Q: The target is a phage tail assembly protein from Pseudomonas alcaligenes.

Target sequence: MSDAAGKAIVSLGGKDYIVRELSVAQLRSMMDSRAEYELLRHELFADLYLTDLPSFVNADLADIEALLPSQIEVLIAKVKEMNPHFFQLLARLKGMAAPVQ

Starting binder: SEAEKKLKRIFEEGRKKARELFEQEGHREAQMKLVEYMREYAEEEGLDSMIMNALFNIVAKQVLKERKREKEAAEAQ

Here is the predicted structure of the unmutated complex.
């Protein structure tokens, strides 16, 4: 219910965005929502779907889609900076998932 | 570790199921059924839902990319 502290401000195109660290409960909720998306259709950037960003940033999807790809990359970099343990977990799982051919 | 061995086994079974589902269903329906399969399997193994969803995402992406490469290879011949 209470969110963990941890916020950073990113200025893009003359507007400030708040990028936050998610609690474990918030990460779980975000990941539960992913199960309902078509994976290839929504994955524009490594490790994140565009639809994940509103969980981390105080912007809705329409606002994010109006940004340039290079600006979205800046947001993603800050998201990874603020949430390092989550992305480390994903990398570990990907390593364990290597196909055997 | 024992946990890592369990995760690798779930991943392998998940890939087999995903291949079956994507052969039989449209992508949306296959993804939904795969989620149900992996959720049930993960509950039996005692996995956190965040881990299950990460495995689901990895499995689905790998199988879809595999299928795309196979289709492209077949068309090249």
């Amino acid at each position: 219910m209470s969110d963990a502290a941890g916020k950073a401000i990113v200025s893009l195109g003359g507007k400030d965005y708040i990028v936050r660290e998610l609690s474990v409960a918030q990460l779980r909720s975000m990941m539960d929502s992913r199960a309902e998306y078509e994976l290839l259709r929504h994955e524009l950037f490594a490790d994140l779907y565009l639809t994940d960003l509103p969980s981390f940033v105080n912007a809705d999807l329409a606002d994010i889609e109006a940004l340039l790809p290079s600006q979205i990359e800046v947001l993603i970099a800050k998201v990874k900076e603020m949430n390092p343990h989550f992305f480390q977990l994903l990398a570990r799982l990907k390593g364990m998932a290597a196909p055997v051919q | 570790s024992e946990a890592e061995k369990k995760l690798k086994r779930i991943f392998e079974e998940g890939r087999k199921k995903a291949r079956e589902l994507f052969e039989q269903e449209g992508h949306r329906e296959a993804q939904m059924k795969l989620v149900e399969y992996m959720r049930e399997y993960a509950e039996e193994e005692g996995l956190d839902s965040m881990i299950m969803n990460a495995l689901f995402n990895i499995v689905a992406k790998q199988v879809l990319k595999e299928r795309k490469r196979e289709k492209e290879a077949a068309e090249a011949q």

A: All structures and binding effects discussed here are computed, not measured.

Q: What does Arg28Leu/Leu55Arg do to the binder?

A: It is expected to reduce affinity. Arg28 in helix 2 only grazes target Glu38, and Leu55 in helix 3 grazes target Leu93. Charge beside that leucine may be unwelcome, but the mutant has no reliable predicted placement.

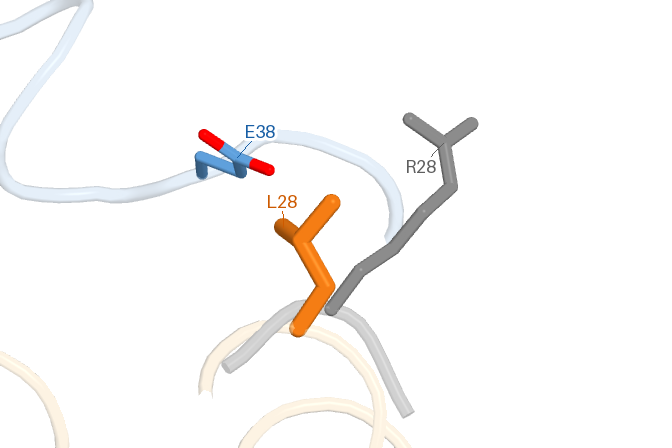
Arg28Leu is overlaid on the parent's pose near target Glu38, with old side chains gray, new ones orange and target residues blue. Each close-up shows one of several predicted models, with close polar atoms joined by dashes; the text follows the consensus of the predictions, so the two can differ.

Q: And Met50Glu/Ala54Glu, in helix 3?

A: This design underperforms in silico, and its binding mode is uncertain. Met50 originally packs against target Leu27 and Phe86, while Ala54 skims target Met31, Leu90 and Leu93. Carboxylates probably suit these greasy surroundings poorly.

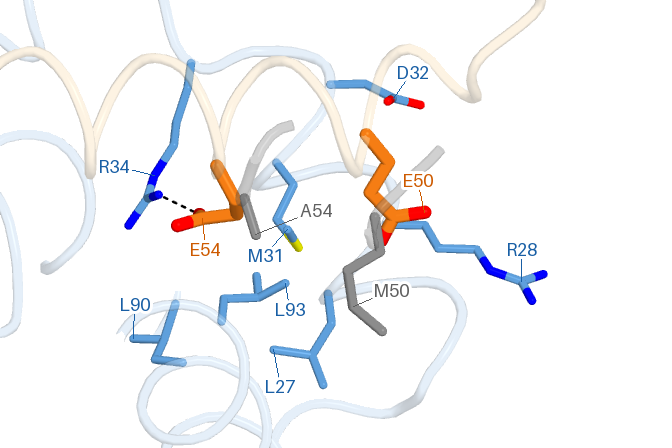
Met50Glu/Ala54Glu is shown with target Leu27, Met31, Leu90 and Leu93.

Q: How about Ser49Lys/Ala54His?

A: Affinity is expected to drop, with no dependable pose to inspect. Ser49 originally brushes target Arg28 and Asp32. Lysine might repel that arginine, or histidine might be too polar for position 54.

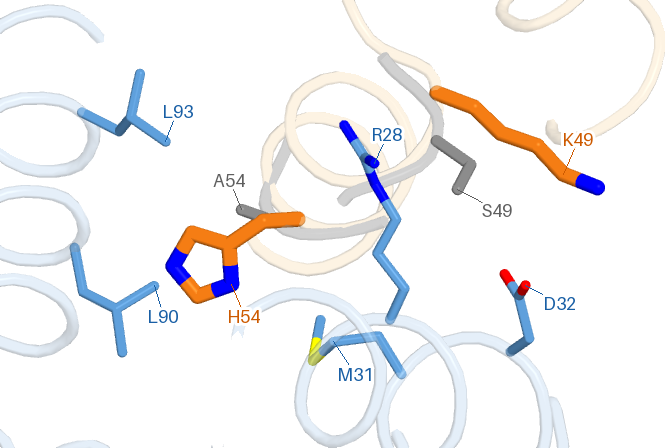
Ser49Lys/Ala54His appears beside target Arg28, Asp32 and Leu93.

Q: What about Ala54Asp/Gln62His?

A: It underperforms the parent sequence in silico and docks without confidence. It puts charge near the target's leucines and replaces Gln62, which hydrogen-bonds to the backbone of target Ala97. Either could hurt.

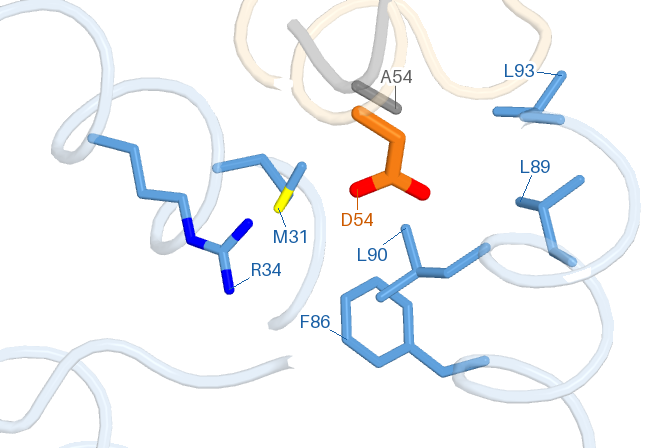
Ala54Asp is overlaid on the parent's pose near target Met31, Leu90 and Leu93.

Q: What comes of Met50Phe/Asn53Met?

A: Predicted affinity is about unchanged, so the parent sequence stays. Phe50 keeps methionine's partners and adds target Arg28, Met31 and Leu89. Met53 still packs on target Met31 but lacks asparagine's hydrogen bond to target Asp32. Gains and losses may cancel.

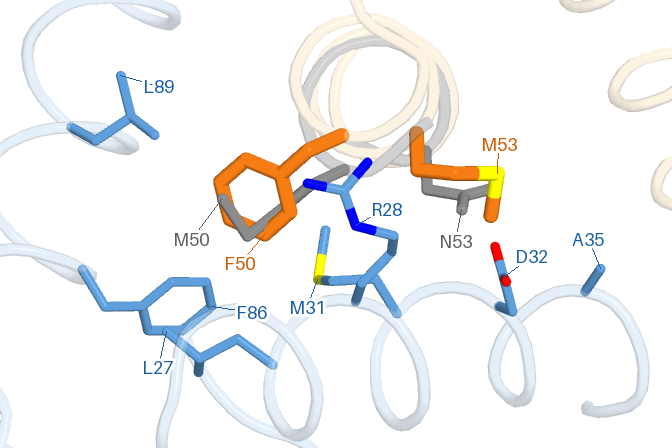
Met50Phe/Asn53Met is drawn with target Leu27, Met31, Asp32 and Phe86.

Q: And Arg28Thr/Asn57Met?

A: The pair is expected to reduce affinity. Both original residues touch the target only lightly, Asn57 near target Arg34 and Tyr49. Without a trustworthy pose for the mutant, the cause is unclear.

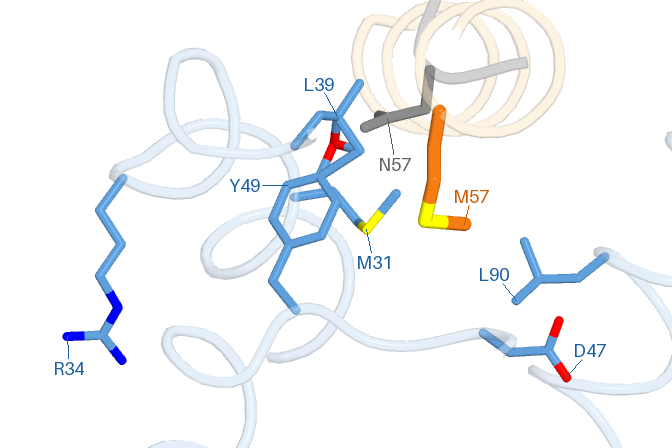
Asn57Met is shown near target Arg34, Leu39 and Tyr49.

Q: How does His27Pro/Met50Ile fare?

A: It outperforms in silico and becomes the parent sequence. Ile50 stays on target Leu27 and trades Phe86 for Arg28, while position 27 has no stable contact either way. Proline may favor the start of helix 2, but these contacts leave the gain unexplained.

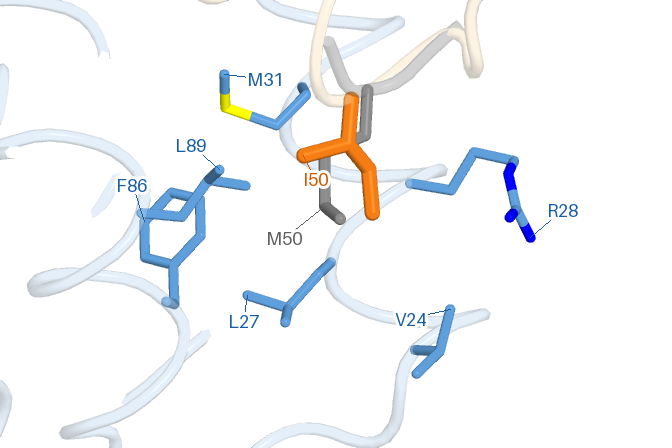
Met50Ile appears with target Leu27, Arg28 and Phe86.

Q: What about Glu4Asp/Gln31Val/Asn57Asp?

A: Together they are expected to enhance affinity, and all are kept. Asp4 in helix 1 stays against target Met96 and adds a salt bridge to Arg92. Val31 swaps hydrogen bonds to the target's Tyr37 and Leu39 backbone for packing on Glu36 and Leu40. Asp57 preserves asparagine's hydrogen bond to target Tyr49, and binder Lys61 adds another. No single mutation can be credited.

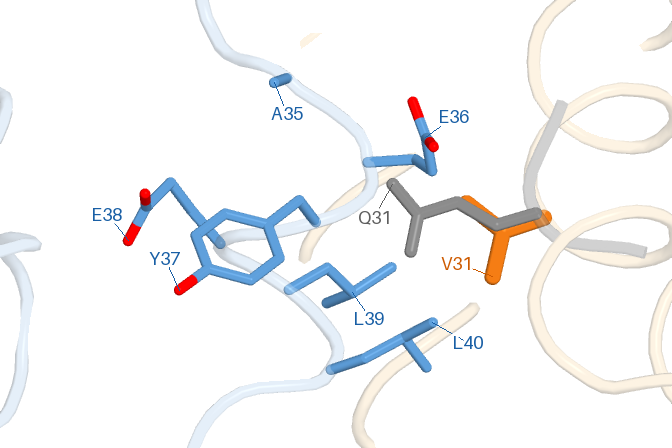
Gln31Val is shown against target residues Ala35 through Leu40.

Q: And Ala54Glu/Asp57Ser?

A: This one underperforms in silico. Glu54 reaches target Leu90 and Leu93, but probably pays for pressing a charge against them. Ser57 loses the hydrogen bond to target Tyr49.

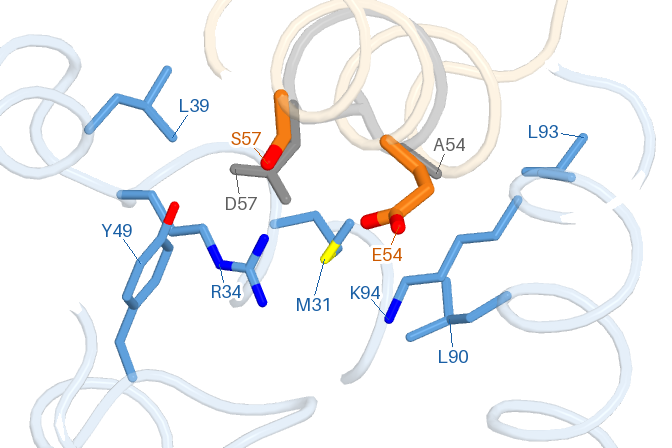
Ala54Glu/Asp57Ser is drawn with target Tyr49, Leu90 and Leu93.

Q: What does Asn53Lys/Ala54Leu do?

A: It is expected to enhance affinity and is carried forward. Leu54 packs against target Met31, Phe86, Leu89 and Leu93, plausibly filling a hydrophobic hollow that alanine leaves open. Lys53 exchanges a hydrogen bond to target Asp32 for one to the Met31 backbone, and may also contribute.

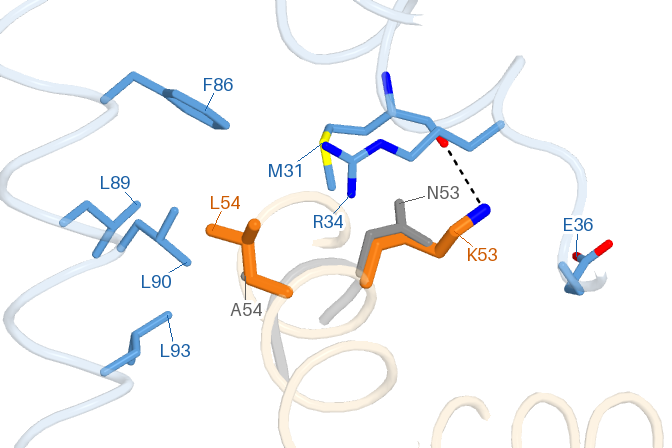
Asn53Lys/Ala54Leu appears with target Met31, Phe86, Leu89 and Leu93.

Q: How about Lys8Leu/Leu54Ile/Lys61Asp?

A: Predicted affinity falls sharply. Leu8 still touches target Met96, but Ile54 loses target Met31 and Phe86 while picking up Leu90, so branching may matter. Asp61 makes no lasting contact, and the hydrogen bonds from binder positions 57 and 61 to target Tyr49 both vanish.

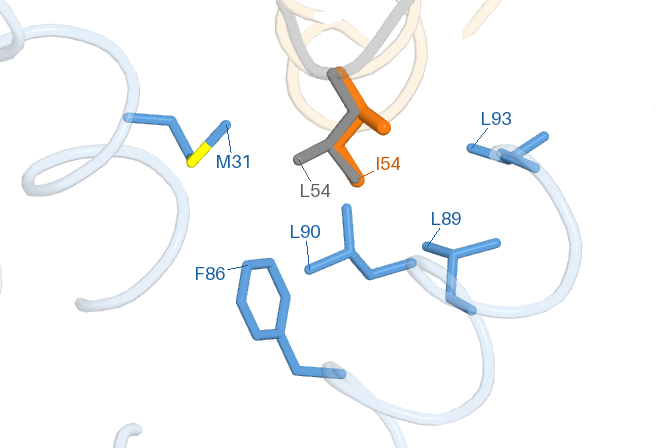
Leu54Ile is shown among target Met31, Phe86, Leu89, Leu90 and Leu93.

Q: And Val35Ala/Ile51Val?

A: The design roughly ties the parent sequence in silico and is not kept. Both smaller residues behave like their predecessors: Ala35 rests on target Glu36, and Val51 grazes target Leu89 and Leu93.

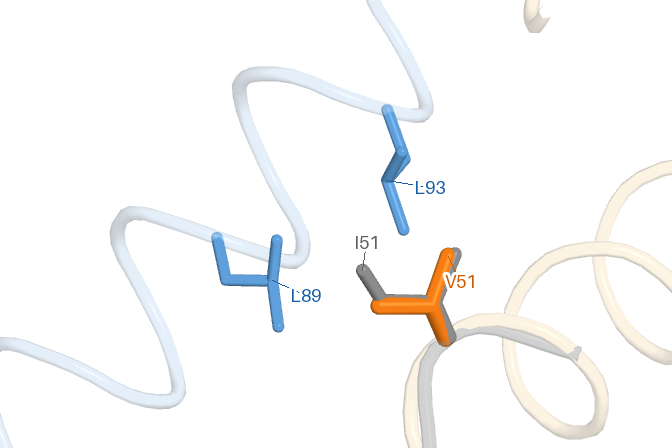
Ile51Val is drawn beside target Leu89 and Leu93.

Q: What follows from Val31Gln/Lys53His?

A: A reduction in affinity is expected. His53 holds on to target Met31 and adds a hydrogen bond to Asp32, but Gln31 loses target Glu36 and Leu40. Binder Arg28, Val35 and Phe56 also shed contacts, suggesting looser packing around that stretch.

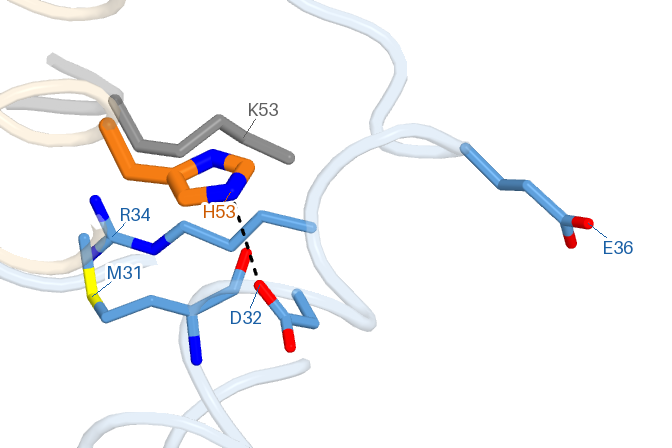
Lys53His appears near target Met31, Asp32 and Glu36.

Q: What about Lys8Gln/Val31Phe?

A: It underperforms in silico by a wide margin. Gln8 stays on target Met96, while Phe31 gains target Tyr37 but loses Leu40, as does binder Pro27. The Lys53 hydrogen bond to target Met31 also goes. The ring may be too bulky here.

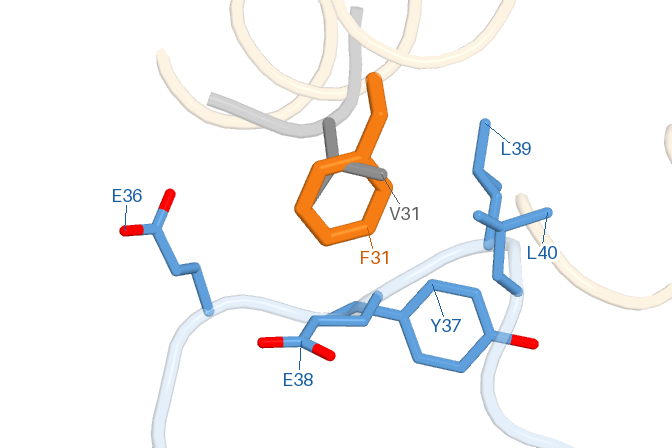
Val31Phe is shown against target residues Glu36 through Leu40.

Q: And Tyr41Leu/Ile51Val/Leu55Met?

A: This design outperforms in silico, becoming the parent sequence. Val51 now packs properly on target Leu89 and Leu93, Met55 retains leucine's contact with Leu93, and position 41 stays off the interface. Binder Leu64 also reaches target Leu40. Since Ile51Val brings no gain alongside Val35Ala, the benefit may depend on its companions.

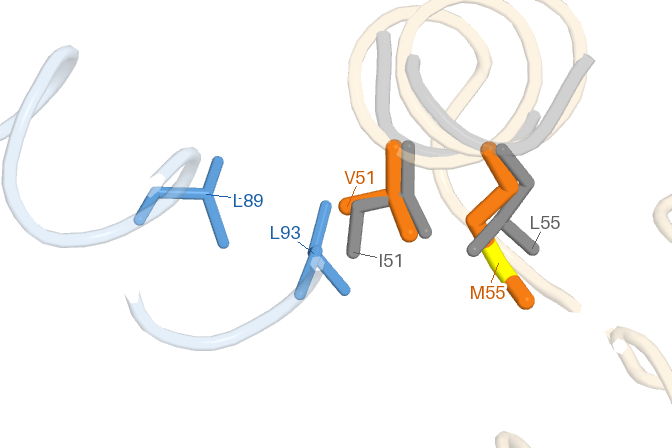
Ile51Val/Leu55Met is drawn with target Leu89 and Leu93.

Q: How does Glu12Gln/Asp57Met fare?

A: It is expected to reduce affinity. Position 12 is off the interface before and after. Met57 packs on target Leu39 and Leu90, but both it and binder Lys61 lose their hydrogen bonds to target Tyr49. The extra packing apparently does not compensate.

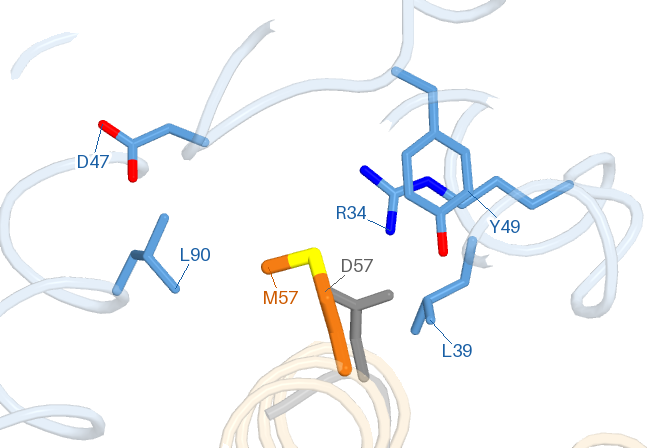
Asp57Met appears near target Leu39, Tyr49 and Leu90.

Q: Which design is best overall?

A: The one that adds Tyr41Leu/Ile51Val/Leu55Met to His27Pro/Met50Ile, Glu4Asp/Gln31Val/Asn57Asp and Asn53Lys/Ala54Leu. It far outperforms the start in silico, with a confidently modelled interface.

Its sequence: SEADKKLKRIFEEGRKKARELFEQEGPREAVMKLVEYMRELAEEEGLDSIVMKLMFDIVAKQVLKERKREKEAAEAQ

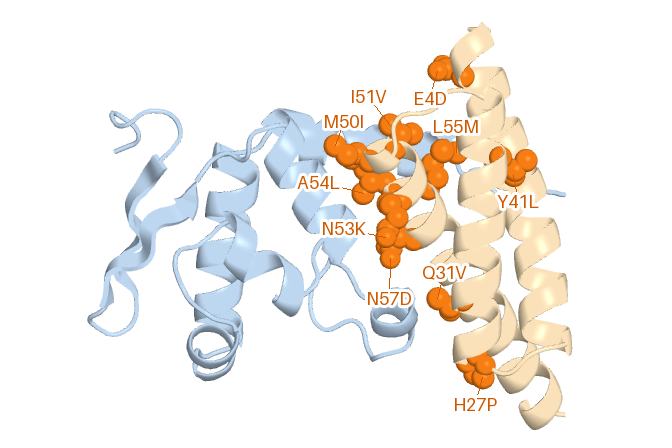
The whole final complex shows the target in pale blue, the binder in pale orange and side chains differing from the start as orange spheres.

Q: What does this target want from a binder?

A: The predictions favor a hydrophobic face on helix 3. Leu54 sits among target Met31, Phe86, Leu89 and Leu93, flanked by binder Ile50, Val51, Met55 and Ile58. Compact Val31, with Phe56 and Leu64, covers target Glu36, Leu39 and Leu40, while binder Leu7 and Phe11 meet target Met96.

Around that core, they favor matched polar partners: binder Asp57 and Lys61 for target Tyr49, Lys61 also for target Glu43, Lys53 for target Glu36 and the Met31 backbone, and binder Asp4 and Asp48 for target Arg92 and Arg28.

They disfavor designs with glutamate at binder position 50, polar residues or isoleucine at 54, glutamine or phenylalanine in place of Val31, or lost hydrogen bonds to target Tyr49. Because the mutations come in groups, these individual preferences remain inferences.